Nanobody substitutions against coiled-coil domain-containing protein 94

The nanobody covers a surface of strands and adjoining loops on coiled-coil domain-containing protein 94 from Linum trigynum, possibly a single domain of that protein. All structures and effects described here are computed predictions for the binding interface, not measurements.

Target sequence: MENPPRLARTIRAILPVSVRCDTCQGYMYKGSKFNIGKEEVAGEAYLGIPIWRLHFRCSHCLSAFTIKSDPKNSEFVAETGATRQRNLELEQLRAALDEVEVAALEG

Starting nanobody: DVQLVESGGGLVNPGGSLRLSCAASGRIPSDAVMGWFRQAPGKEREFVVAISSRGGTYDAVSLEGRFTISRDNAKNTVYLQINSLRPEDTAVYYCASLDVGGGFFLEEAENWDYWGQGTLVTVSS

Numbering is sequential along each chain, without an antibody scheme. At the start, the binder's CDR2 meets target H60, R57 and L62, while CDR3 reaches from target A8 to R12 across the K33 to G37 strand to R57 and L62. Each design adds one binder substitution to the template, the best design so far.

From what the model says, G56R in CDR2 likely diminishes binding greatly. The glycine forms a backbone hydrogen bond with target H60, whereas the arginine design cannot be placed reliably on the target. The loop may need glycine's small size or backbone freedom here.

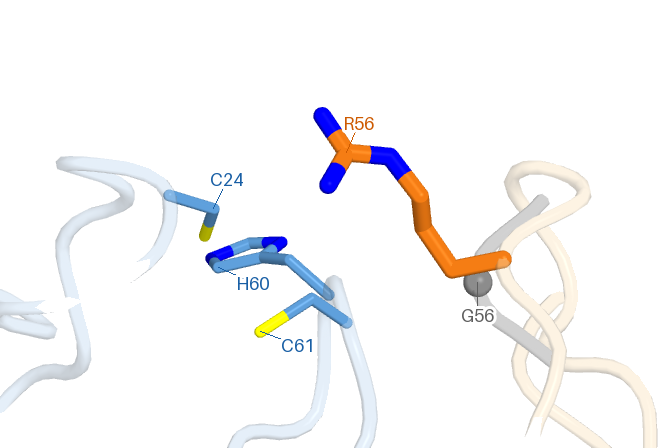
G56R beside target C24, H60 and C61, with the old side chain gray, the new one orange and target residues blue. These views use one predicted model apiece and draw its polar contacts as dashes; the text counts only contacts that most of the models share.

With G56N, predicted binding comes out much weaker than for the template. Asparagine is smaller than arginine and uncharged, yet its complex is also uncertain, which suggests that the backbone bond to target H60 tolerates little added bulk.

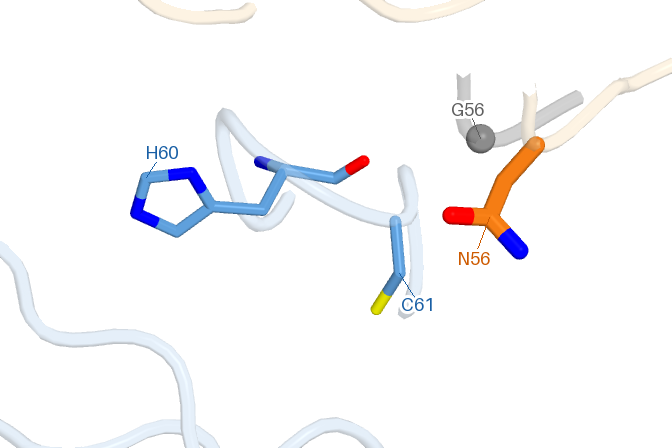
G56N with target H60 and C61.

It would seem that Y58F in CDR2 leaves predicted affinity about where it was. Both rings rest against target R57 and L62, so the hydroxyl appears dispensable in this template. Tyrosine is retained.

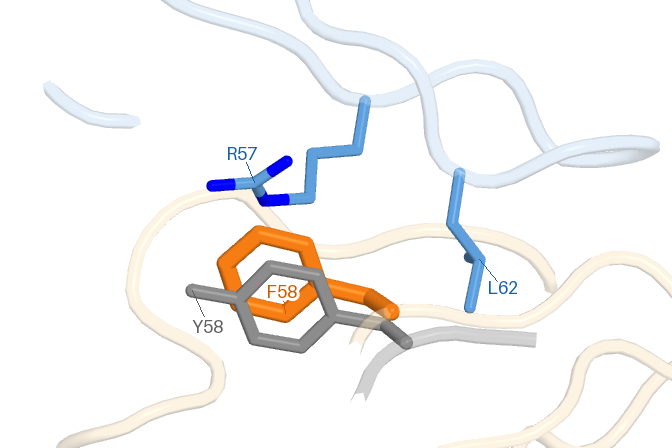
Y58F with target R57 and L62.

According to the model, G102M in CDR3 likely weakens binding sharply. The glycine hydrogen-bonds to the backbone of target N35, and with methionine no dependable complex emerges. A side chain may crowd this close approach of the two backbones.

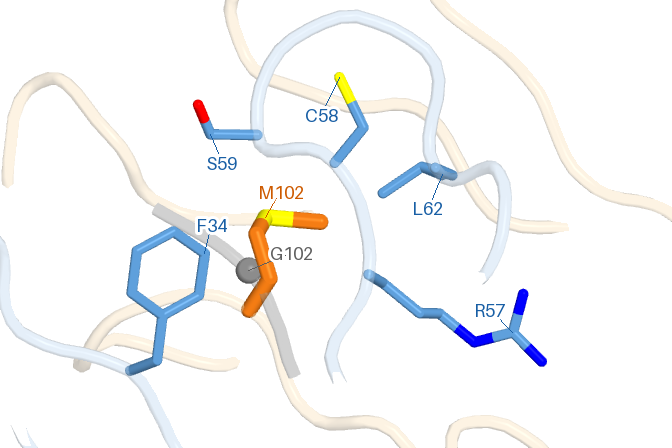
G102M with target F34, R57, C58, S59 and L62.

With L106I in CDR3, computed binding is weaker than for the template. Isoleucine touches target R57 and L62 just as leucine does, so the contacts do not explain the loss. Branching nearer the backbone may fit less well.

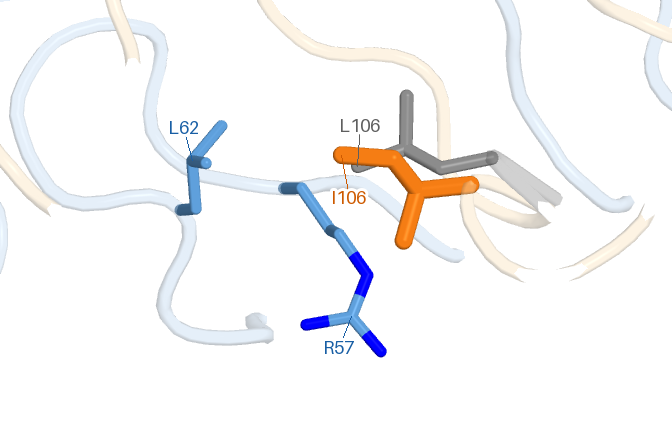
L106I with target R57 and L62.

G101I in CDR3 appears to lower predicted affinity. The glycine only grazes target K33, C58, S59 and L62, while isoleucine lies against F34 and S59. Binder G102 meanwhile switches its backbone hydrogen bond from target N35 to R57, suggesting that the bulky side chain displaces the loop.

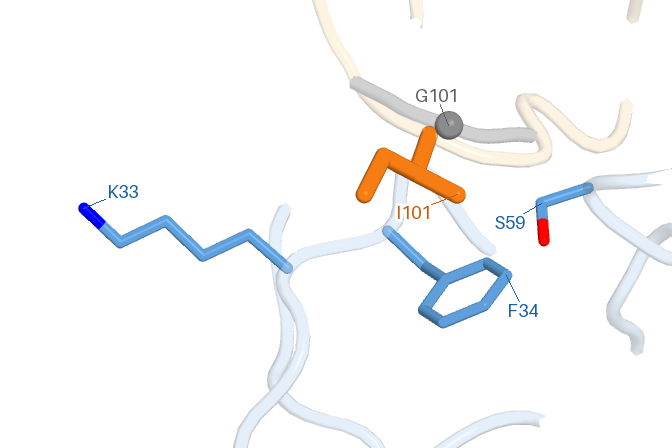
G101I with target K33, F34 and S59.

The model indicates that E110R in CDR3 likely has little effect on binding. The glutamate has no lasting target contact, and arginine adds a hydrogen bond to the backbone of target A8. That bond brings no evident benefit, and glutamate stays.

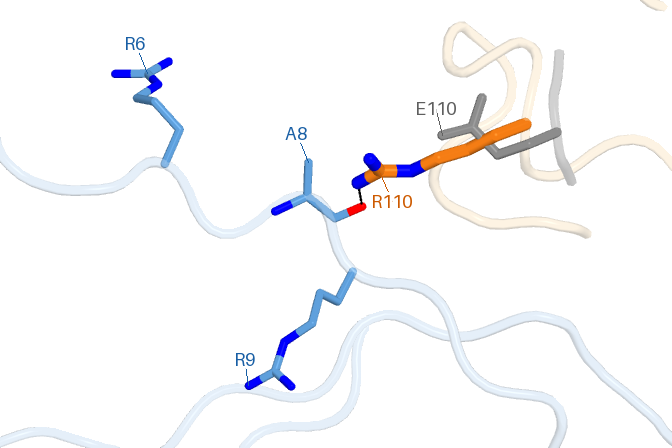
E110R with target R6, A8 and R9.

With Y58E, modelled binding falls far below that of the template. The ring that covers target R57 and L62 is gone, and the binder's placement becomes uncertain. Since phenylalanine is tolerated, this site probably needs a broad nonpolar surface more than a charge opposite to R57.

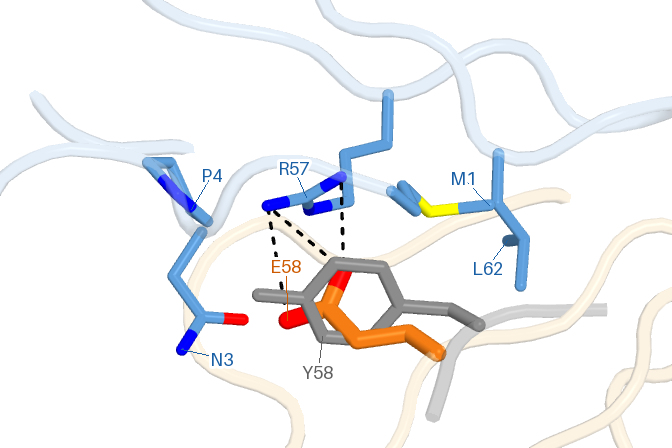
Y58E with target M1, N3, P4, R57 and L62.

It would seem that L106V leaves predicted affinity much lower. Leucine lies against target R57 and L62, but the valine design finds no trustworthy position. Valine shares isoleucine's early branch and is shorter, so both shape and reach may matter.

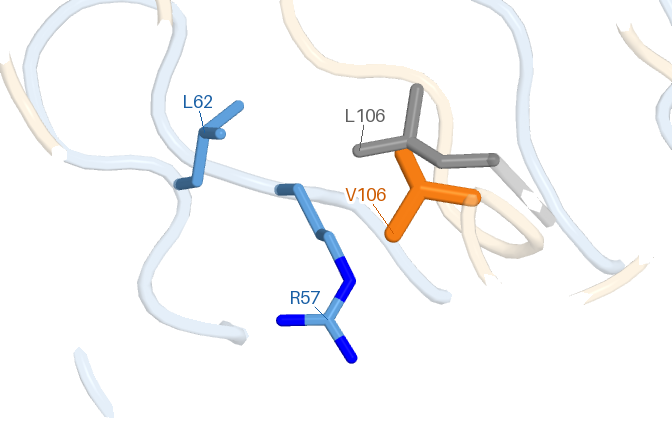
L106V with target R57 and L62.

From what the model says, F105R in CDR3 likely enhances binding. The phenylalanine contacts target A8, R9, T10 and G37, whereas arginine only brushes R6, L7, A8 and T10. Elsewhere, binder Y58 gains a hydrogen bond to target R57 and binder F104 settles against G37, while hydrogen bonds from F104 to R57 and from binder N111 to T10 disappear. The gain may come from this rearrangement, though the contacts give no clear cause. F105R enters the template.

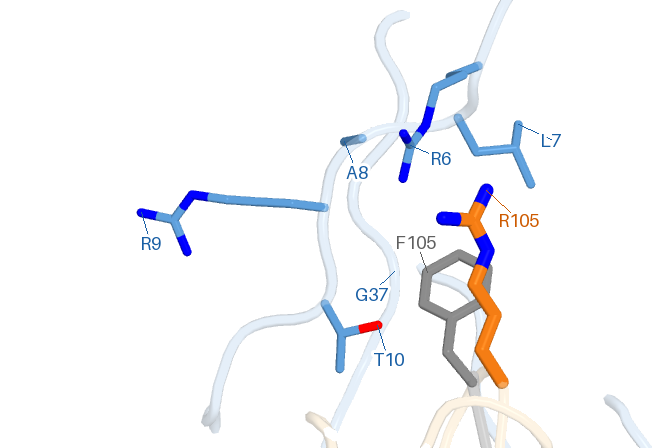
F105R with target R6, L7, A8, R9, T10 and G37.

With G101S, predicted binding comes out about equal to the template. In place of glycine's slight contacts, serine forms a backbone hydrogen bond with target K33 and rests on F34. The small side chain seems to fit without a net benefit in this setting, and it is not carried forward.

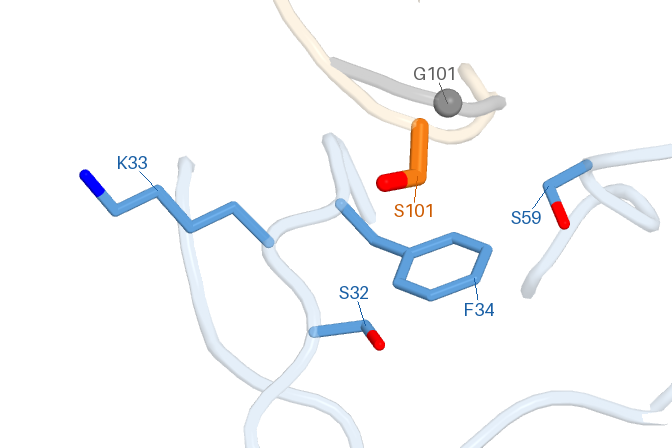
G101S with target S32, K33, F34 and S59.

G102F appears to reduce predicted affinity severely. Where glycine bonds to the backbone of target N35, phenylalanine yields no reliable complex, consistent with a lack of room.

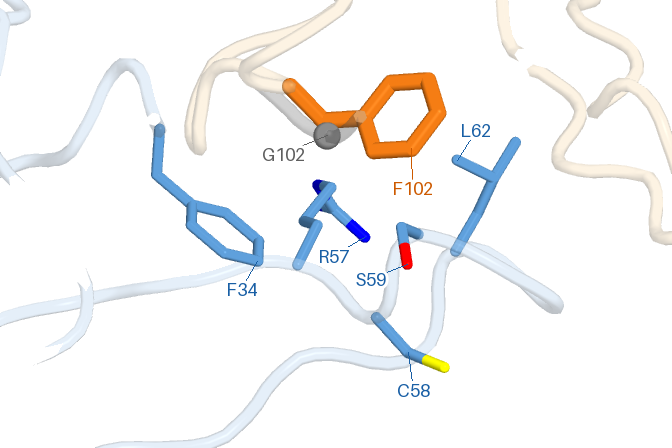
G102F with target F34, R57, C58, S59 and L62.

According to the model, G102Y likely diminishes binding greatly. The tyrosine lies against target F34 and S59, and the hydrogen bonds from binder F104 to R57 and binder N111 to T10 return. However, position 102 no longer bonds to target N35, and binder V100 loses contact with K33. Accommodating a ring apparently disturbs the loop's fit along the strand.

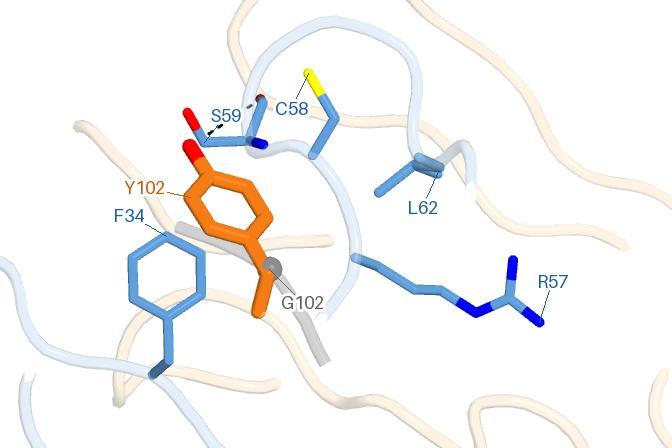
G102Y with target F34, R57, C58, S59 and L62.

With S52G in CDR2, computed binding is stronger than for the template. The serine hydrogen-bonds to the backbone of target H60 and contacts L62, while glycine makes only glancing contact with S59, H60 and L62. Binder S53 now forms hydrogen bonds with H60 and the backbone of S59, and V33 in CDR1 reaches L62. Removing the side chain may let these neighbors move closer, outweighing the lost bonds from binder Y58 to R57 and binder G102 to N35. S52G joins F105R in the template.

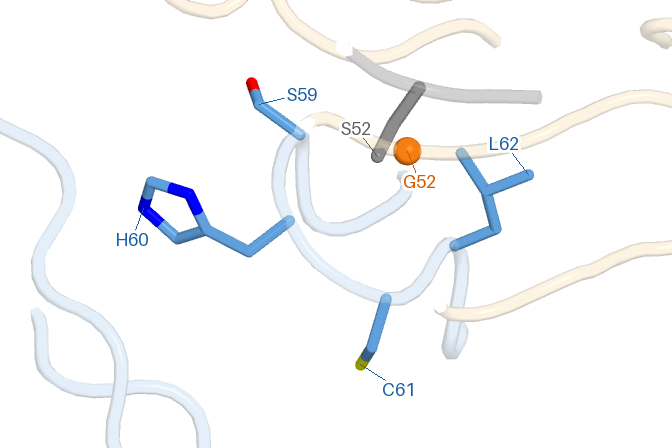
S52G with target S59, H60, C61 and L62.

It would seem that G56W leaves predicted affinity far lower. Tryptophan trades glycine's backbone bond with target H60 for contact with T23, C24 and C61. Binder R54 gains a hydrogen bond to the backbone of target C24, and binder R105 loses one that it makes to the backbone of A8 in this template. As with arginine and asparagine, a side chain here probably disrupts the fit around H60.

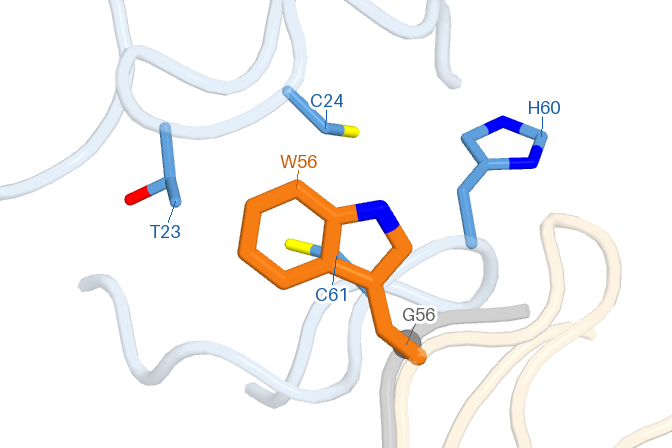
G56W with target T23, C24, H60 and C61.

The model indicates that G101S, now on the F105R/S52G template, likely enhances binding. Here the glycine already has a backbone hydrogen bond with target K33, which serine keeps while adding contact with F34. Binder G102 recovers its backbone bond with N35, and binder S53 gains one with H60. Serine may help here, unlike before, because it restores the strand pairing lost with S52G. G101S is carried forward.

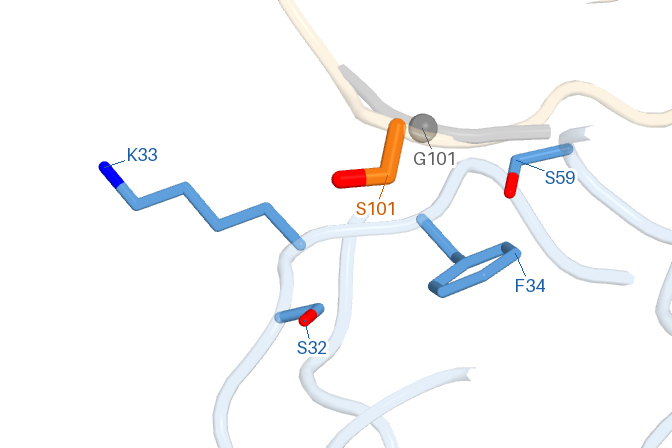
G101S with target S32, K33, F34 and S59.

With N111E in CDR3, predicted binding comes out level with the template. The asparagine touches target T10 and bonds through its backbone to N35, while glutamate both touches and hydrogen-bonds to T10. Binder F104 exchanges its backbone bond with N35 for one with R57. These changes seem to cancel, and asparagine remains.

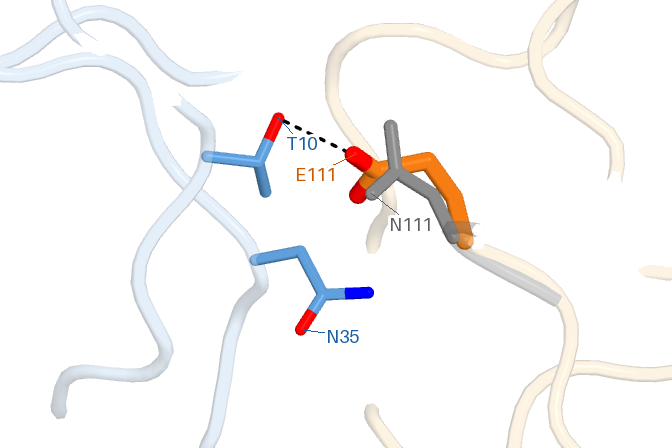
N111E with target T10 and N35.

L106I, repeated on the current template, appears to leave predicted affinity much lower. Leucine touches both target R57 and L62, but isoleucine now keeps only R57. The lost nonpolar contact may explain why the penalty is larger than before.

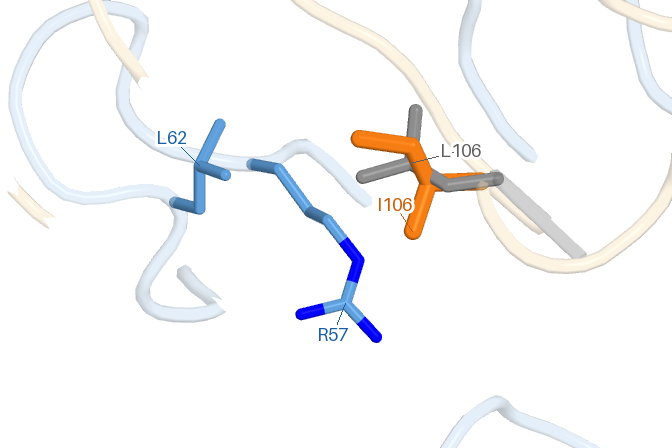
L106I with target R57 and L62.

The best design overall is S52G/G101S/F105R. It is predicted to bind far more strongly than the starting nanobody, and its interface is modelled with confidence.

Final nanobody: DVQLVESGGGLVNPGGSLRLSCAASGRIPSDAVMGWFRQAPGKEREFVVAIGSRGGTYDAVSLEGRFTISRDNAKNTVYLQINSLRPEDTAVYYCASLDVSGGFRLEEAENWDYWGQGTLVTVSS

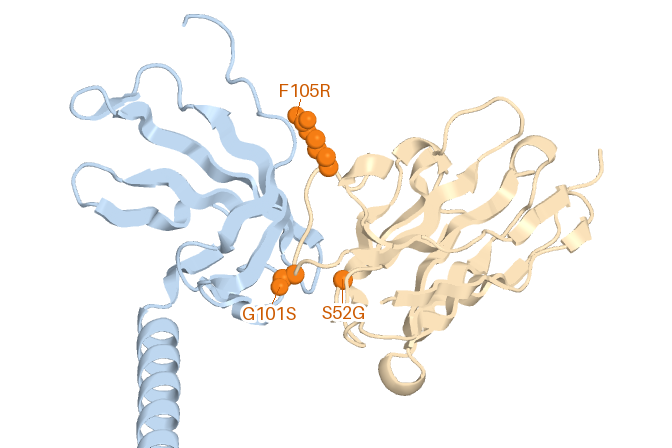
The final complex, with the target pale blue, the binder pale orange and side chains that differ from the start as orange spheres.

The predictions favor a binder whose backbone lies close to two parts of this target. At the target's S59 and H60 loop, binder S53, R54 and G56 supply backbone hydrogen bonds, with glycine preferred at 52 and 56. Along the target's K33 to N35 strand, binder S101, G102 and F104 do the same. Position 102 favors glycine, and 101 favors a small serine once 52 is glycine.

Target R57 and L62 are best covered by an aromatic ring at binder position 58 and leucine at 106, with V33 also touching L62. Binder V100 against target R12, K33 and F34, the F104 ring against I36, G37 and H55, and the D113 salt bridge to R12 complete the interface, although these positions are not varied. Arginine is favored over phenylalanine at 105, while the charged replacements at 110 and 111 make little difference. The predictions argue against side chains at 56 and 102, isoleucine at 101, glutamate at 58, and isoleucine or valine at 106, even where a substitution creates new contacts.